Biochemist: The target is an F-box associated domain-containing protein from Caenorhabditis remanei. Its site consists of strands and adjoining loops.

Target sequence: MSQFFVQNLDYIVITNAALLTLDDLLLMNVSEIQIDKTRMIEKDFNRFLKHWIAGSNPRLKYLWIGGRGTDDDREECERKLLNEIDHRKIPDEEKRTCVRHMGSYAEHMESVLGGFYIRRKDGTEAIVLSKNHFFHLILQELVNV

Starting binder, a 75-residue minibinder: RPSPDAFLAHLVYIIFKFAEDNGGKDITAKEFQALYSKHMKEADDKFSDEDKAYIQQQADAYLKSLEEEEARAAQ

Backbone model:
């Protein structure tokens, strides 16, 4: 199956990540990662977040992961994702704007609704969002109110 | 000067947002053609002929893969 795969020093983009493992993700030393059609589940992303909090992926500022199947119970997904992770809930109605600049080509602006603050061991804050098919990790530095 | 890889990454971002906005449903070949044509038209004057050929080659390969998946699913 052909796929888009875009990689350079700043970003990795994969449209079909069926063979991607957690170890592969932990080795991606870039600022932006966007992957789809992964076979990883919430337990794997919980482990990723624990590694990130402990200091992995030091350049990472934006992670978007889709294609995780459907989950009709949002709260259960959030509980699995954040298991044993200190976090602070952001009110569901609170909107923020994430601003990214993709390789000088375009500025991407997207709305971030709700989510959870987590903190890396060095004090860096990020927002975690989990929706039916999508998981986001977005560093606070990319988010404007 | 934007790189052709940055344009392709931007295009994939649009594809992902399209899927997110449509309940996680994969983009169809027809929908991809429409998105690609629109975004390439807007970017046409930003790239050399060589870069445009590279972008087109990558888009054609992805389009072909979508068409093959749709043909298999129809059987």
């Amino acid at each position: 199956m052909s796929q888009f795969f875009v990689q350079n020093l700043d970003y990795i983009v994969i449209t079909n990540a069926a063979l991607l493992t957690l170890d592969d993700l932990l080795l991606m030393n870039v600022s932006e990662i966007q992957i789809d059609k992964t076979r990883m589940i919430e337990k794997d992303f919980n482990r990723f977040l624990k590694h990130w909090i402990a200091g992995s992926n030091p350049r990472l500022k934006y992670l978007w992961i889709g294609g995780r199947g459907t989950d009709d119970d949002r709260e259960e997904c959030e509980r699995k994702l954040l298991n044993e992770i200190d976090h602070r809930k952001i009110p569901d109605e609170e909107k923020r704007t994430c601003v990214r600049h993709m390789g000088s080509y375009a500025e991407h602006m997207e709305s971030v609704l709700g989510g959870f603050y987590i903190r890396r061991k060095d004090g860096t804050e990020a927002i975690v969002l989990s929706k039916n098919h999508f998981f986001h990790l977005i560093l606070q530095e990319l988010v404007n109110v | 000067r934007p790189s052709p890889d940055a344009f392709l990454a931007h295009l994939v971002y649009i594809i992902f947002k399209f899927a997110e906005d449509n309940g996680g449903k994969d983009i169809t070949a027809k929908e991809f053609q429409a998105l690609y044509s629109k975004h390439m038209k807007e970017a046409d004057d930003k790239f050399s002929d060589e870069d445009k050929a590279y972008i087109q080659q990558q888009a054609d390969a992805y389009l072909k893969s979508l068409e093959e998946e749709e043909a298999r699913a129809a059987q």

Structural biologist: All structures and effects on binding discussed here are computational predictions, not measurements.

Biochemist: With the starting binder as the baseline, what does A6T/F32I do?

Structural biologist: The modelled interaction hardly changes. In helix 1, Ala6's backbone hydrogen bond to target Tyr11 gives way to Thr6 touching target Tyr105. In helix 2, Ile32 loses the contact Phe32 makes with target Phe4. Neither replacement is kept.

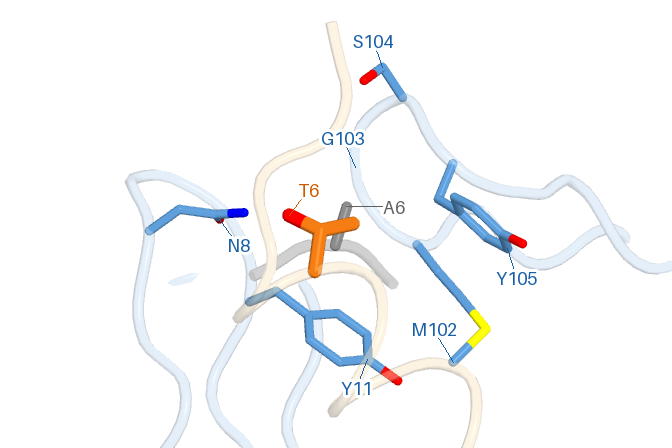
A6T near target Tyr11 and Tyr105, with the old side chain gray, the new one orange and target residues blue. These views use one predicted model apiece and draw its polar contacts as dashes; a bond that most other predictions lack is treated as absent in the text.

Biochemist: And E20L/F47E?

Structural biologist: The modelled interaction gets much weaker, so the baseline stays. Originally, Glu20 in helix 1 touches target Phe134, and the loop residue Phe47 rests against target Tyr105. The variant cannot be placed reliably. Swapping an aromatic neighbor of Tyr105 for a charge could be costly, but either replacement may contribute.

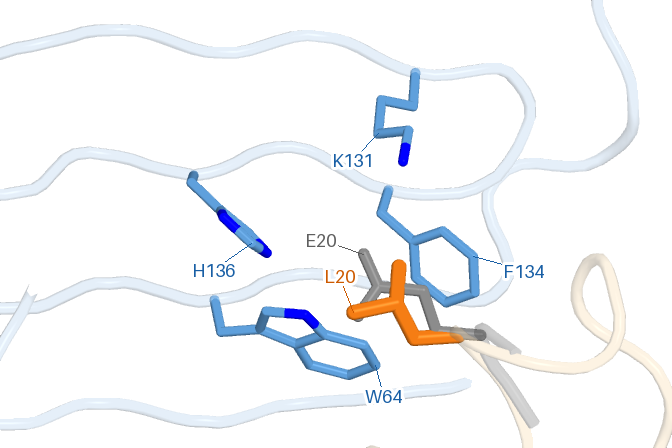
E20L laid onto the earlier design's pose, near target Trp64, Lys131, Phe134 and His136.

Biochemist: What about F16E, in helix 1?

Structural biologist: It weakens the modelled interaction and is dropped. Phe16 lies against target Thr15, Gln34, Ile35, Asp36 and Trp64. Glu16 yields no dependable arrangement, but a carboxylate probably suits this partly nonpolar patch poorly, especially beside Asp36.

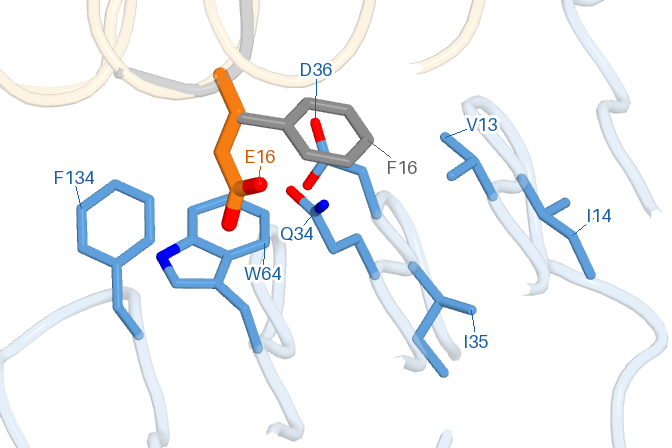
F16E laid onto the earlier design's pose, near target Gln34, Ile35, Asp36 and Trp64.

Biochemist: How does E20Y fare?

Structural biologist: The modelled interaction is about as strong as before. Tyr20 keeps the contact with target Phe134, reaches Trp64, Lys131 and Asn132, and forms a backbone hydrogen bond with Asn132. Meanwhile, binder Val12 and Ile15 lose target Phe4, which may offset those additions. The baseline stands.

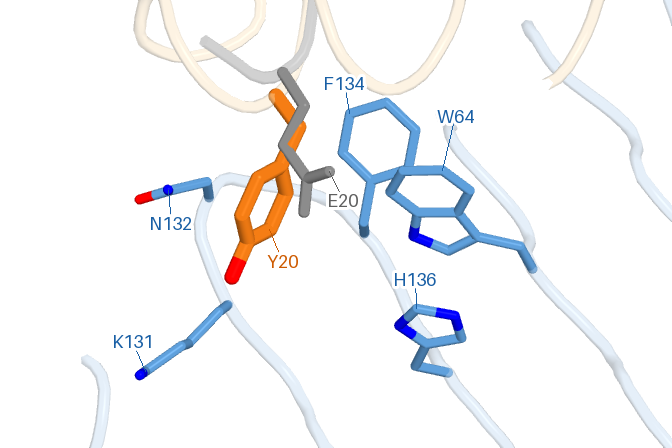
E20Y among target Trp64, Lys131, Asn132 and Phe134.

Biochemist: And Q58N, in helix 3?

Structural biologist: That leaves the modelled interaction essentially unchanged, and it is not retained. Both amides only graze target Phe4, so side-chain length seems to matter little here.

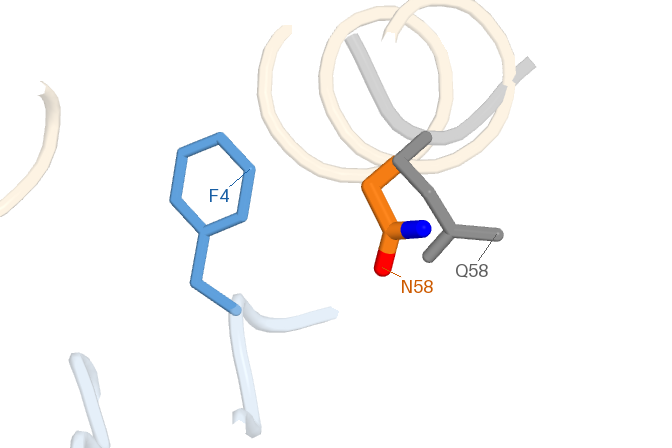
Q58N beside target Phe4.

Biochemist: What happens with A6D/A43G?

Structural biologist: The modelled interaction becomes much stronger, making this design the baseline. Where Ala6 offers a backbone hydrogen bond to target Tyr11, Asp6 hydrogen-bonds to both Tyr11 and the backbone of target Ser104. A short carboxylate is a good acceptor for such donors. In helix 2, Gly43 only brushes target Tyr105, which Ala43 contacts more fully. Binder Lys17 also gains a salt bridge with target Glu110. Asp6 is an appealing explanation, but the pair shares the credit.

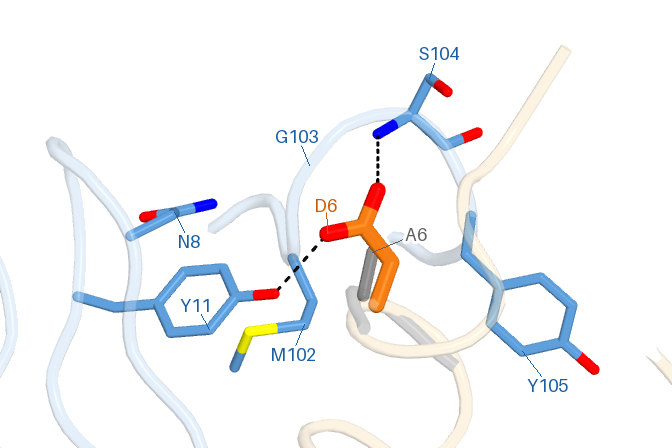
A6D near target Tyr11, Met102, Gly103 and Ser104.

Biochemist: From there, what does F47M do?

Structural biologist: The modelled interaction gets weaker, so Phe47 stays. Its ring meets target Tyr105, whereas Met47 makes no lasting target contact. A flexible chain apparently cannot stand in for the flat aromatic surface.

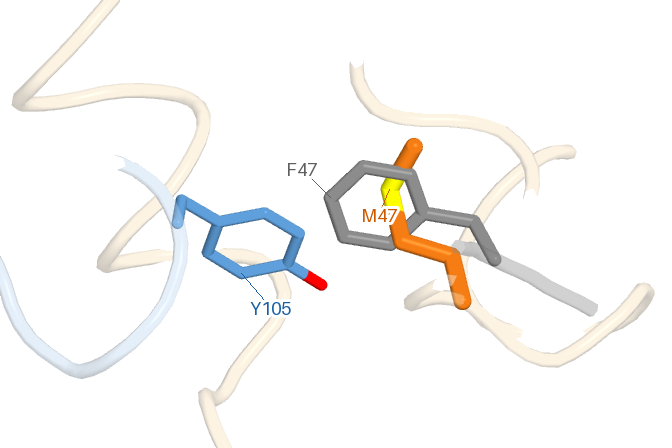
F47M beside target Tyr105.

Biochemist: And E20L by itself?

Structural biologist: This design has a weaker modelled interaction and is set aside. In the current baseline, Glu20 hydrogen-bonds to target Trp64 and His136 and touches Phe134. Leu20 contacts Trp64, Asn132 and Phe134 but loses those bonds. Since tyrosine is tolerated in the starting binder, this position may need polar character more than charge.

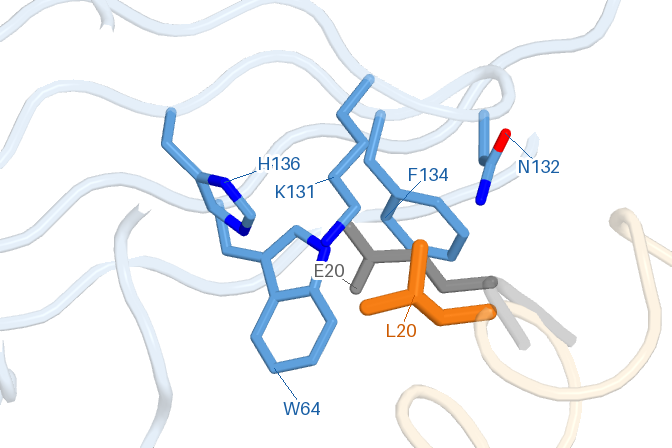
E20L near target Trp64, Asn132, Phe134 and His136.

Biochemist: What about F7L/G24K?

Structural biologist: The modelled interaction weakens sharply, and both are discarded. Phe7 in helix 1 sits against target Tyr105, while Gly24, in a loop, skims target Phe134. The variant's placement is too uncertain to read contacts from. Losing the ring or the glycine's backbone freedom could each be responsible.

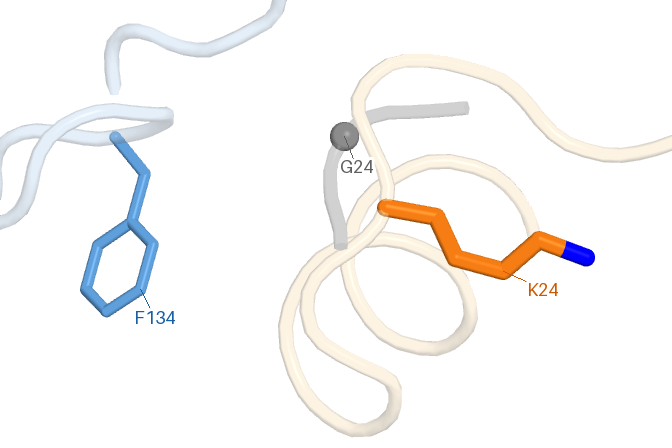
G24K beside target Phe134.

Biochemist: How about F16M?

Structural biologist: It strengthens the modelled interaction and gives a new baseline. Met16 keeps the contacts with target Gln34, Ile35, Asp36 and Trp64, and trades Thr15 for Phe134. Binder Tyr13 and Lys17 now reach Trp64 too. Methionine is nonpolar, unlike glutamate, and more pliable than phenylalanine, which may let it and its neighbors fit more closely.

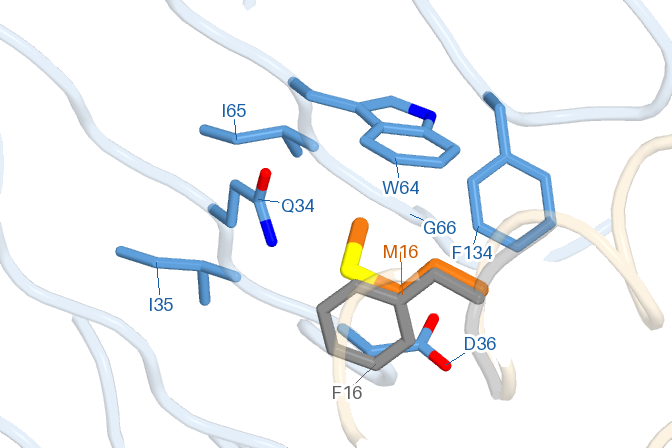
F16M among target Gln34, Ile35, Asp36, Trp64 and Phe134.

Biochemist: And D51E, in helix 3?

Structural biologist: No real change appears in the modelled interaction. Neither acidic side chain engages the target consistently, and Asp51 remains.

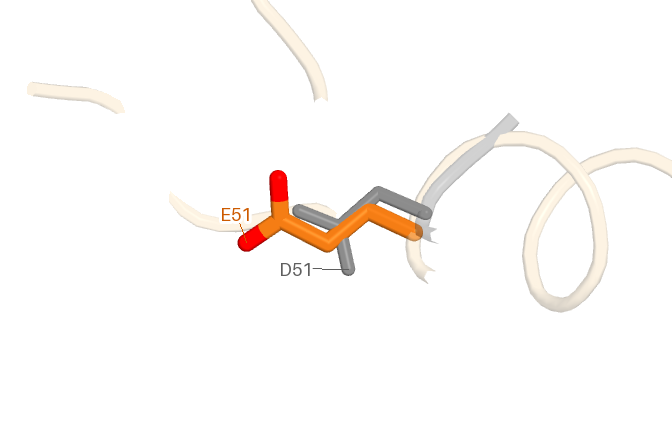
D51E, with no target residue close enough to be drawn.

Biochemist: What does A19E do, in helix 1?

Structural biologist: The modelled interaction gets stronger, and Glu19 joins the baseline. Like Ala19, it touches target Phe134, but it also brings a negative charge close to target Asp36. Binder Asp26 loses its salt bridge with target Lys37, and binder Glu20 its hydrogen bond to target Trp64. These contacts do not explain the gain.

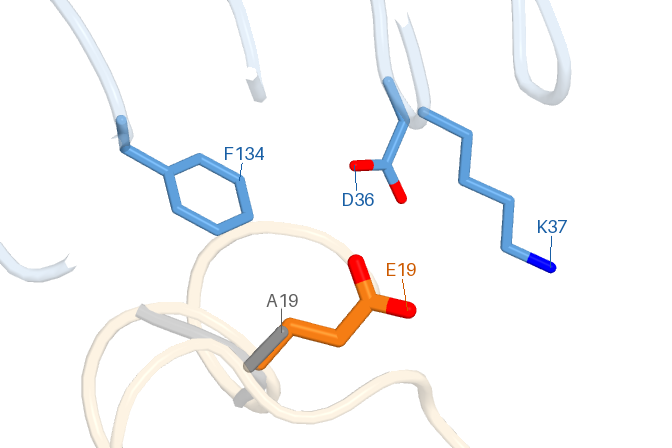
A19E near target Asp36, Lys37 and Phe134.

Biochemist: And D44S, in helix 2?

Structural biologist: The modelled interaction holds level. Neither Asp44 nor Ser44 has a stable partner on the target, so the charge seems dispensable. The baseline is unchanged.

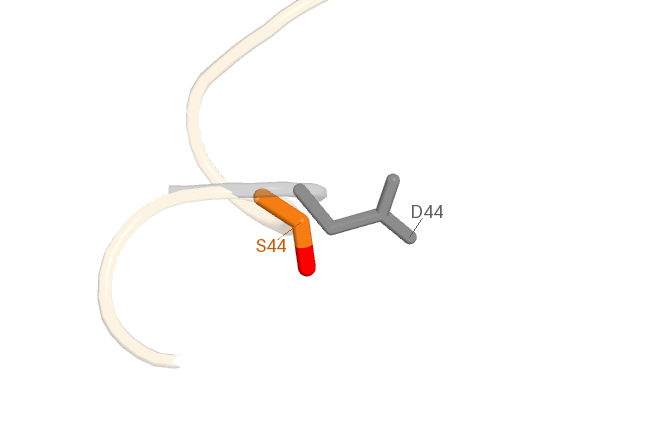
D44S, with no target residue near enough to show.

Biochemist: What about S37A, in the same helix?

Structural biologist: It makes no appreciable difference to the modelled interaction and is not adopted. Alanine generally favors helices, but this position has no sustained target contact with either residue.

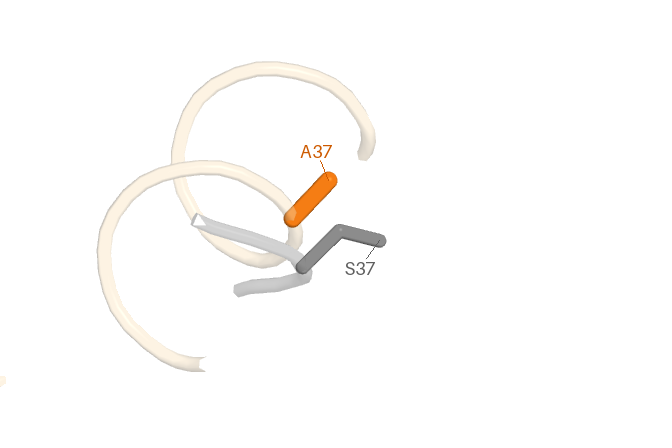
S37A, with no target residue within drawing range.

Biochemist: And the combination S3T/S37A?

Structural biologist: The modelled interaction again stays about the same. Binder position 3, in the opening loop, lacks a regular target contact as serine or threonine, and position 37 still has none. Both serines stay.

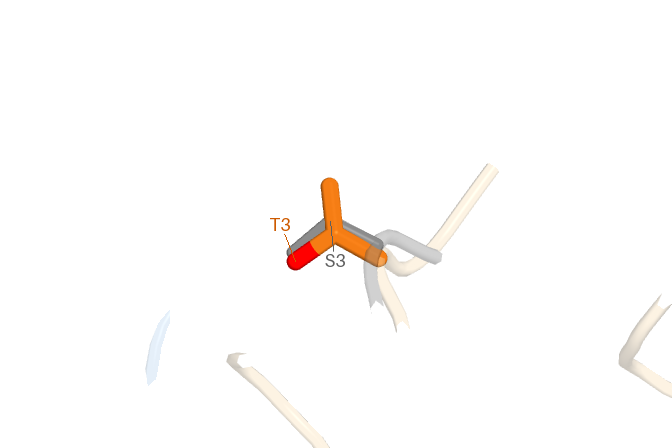
S3T, with no target residue close enough to appear.

Biochemist: How does K46L fare, in helix 2?

Structural biologist: The modelled interaction is neither clearly stronger nor weaker, so Lys46 stays. Leu46 settles against target Tyr105, which the lysine only grazes, but extra nonpolar contact there brings no evident benefit.

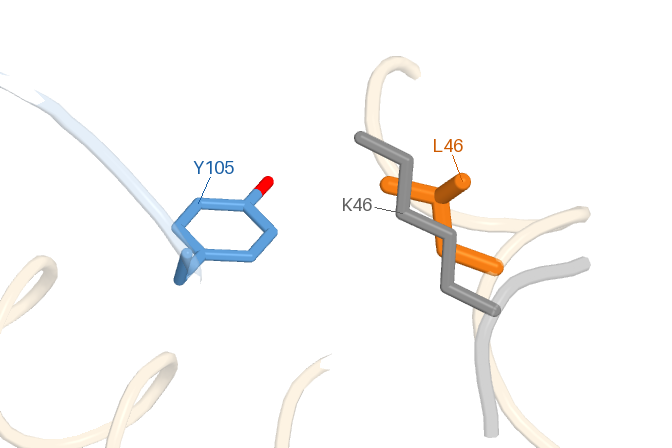
K46L beside target Tyr105.

Biochemist: Which design is best overall?

Structural biologist: The one carrying A6D/F16M/A19E/A43G. Its modelled interaction is much stronger than the starting binder's, and its interface is predicted with confidence.

Final sequence: RPSPDDFLAHLVYIIMKFEEDNGGKDITAKEFQALYSKHMKEGDDKFSDEDKAYIQQQADAYLKSLEEEEARAAQ

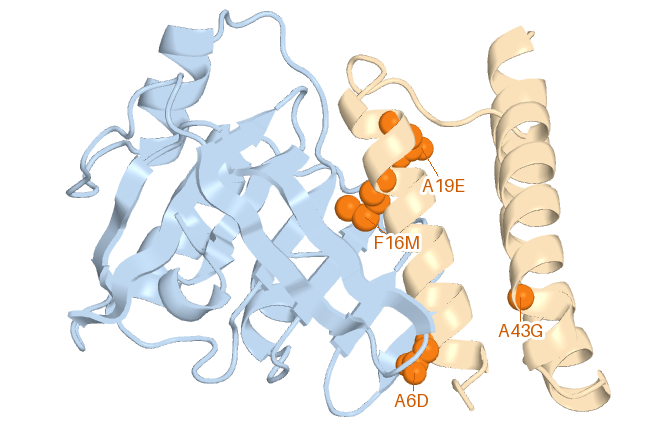
The whole final complex, with the target pale blue, the binder pale orange and side chains that differ from the start as orange spheres.

Biochemist: So what does this target want from a binder?

Structural biologist: The predictions favor an interface carried mainly by helix 1. At one end, binder Asp6 accepts hydrogen bonds from target Tyr11 and Ser104, although its benefit is seen only together with Gly43. Binder Phe7 and Phe47 supply rings against target Tyr105, with the evidence clearer for Phe47. In the middle, binder His10 and Tyr13 hydrogen-bond to target His108 and Glu110, respectively, though neither is tested by replacement.

Further along, binder position 16 favors a flexible nonpolar side chain against target Ile35, Trp64 and Phe134. Position 19 favors glutamate over alanine for unclear reasons, and position 20 seems to prefer a side chain able to hydrogen-bond.

The predictions argue against glutamate at 16, leucine at 20, methionine at 47 and the pair F7L/G24K. The replacements tried at the binder's fringe or away from the interface, at 3, 37, 44, 46, 51 and 58, offer no predicted gain.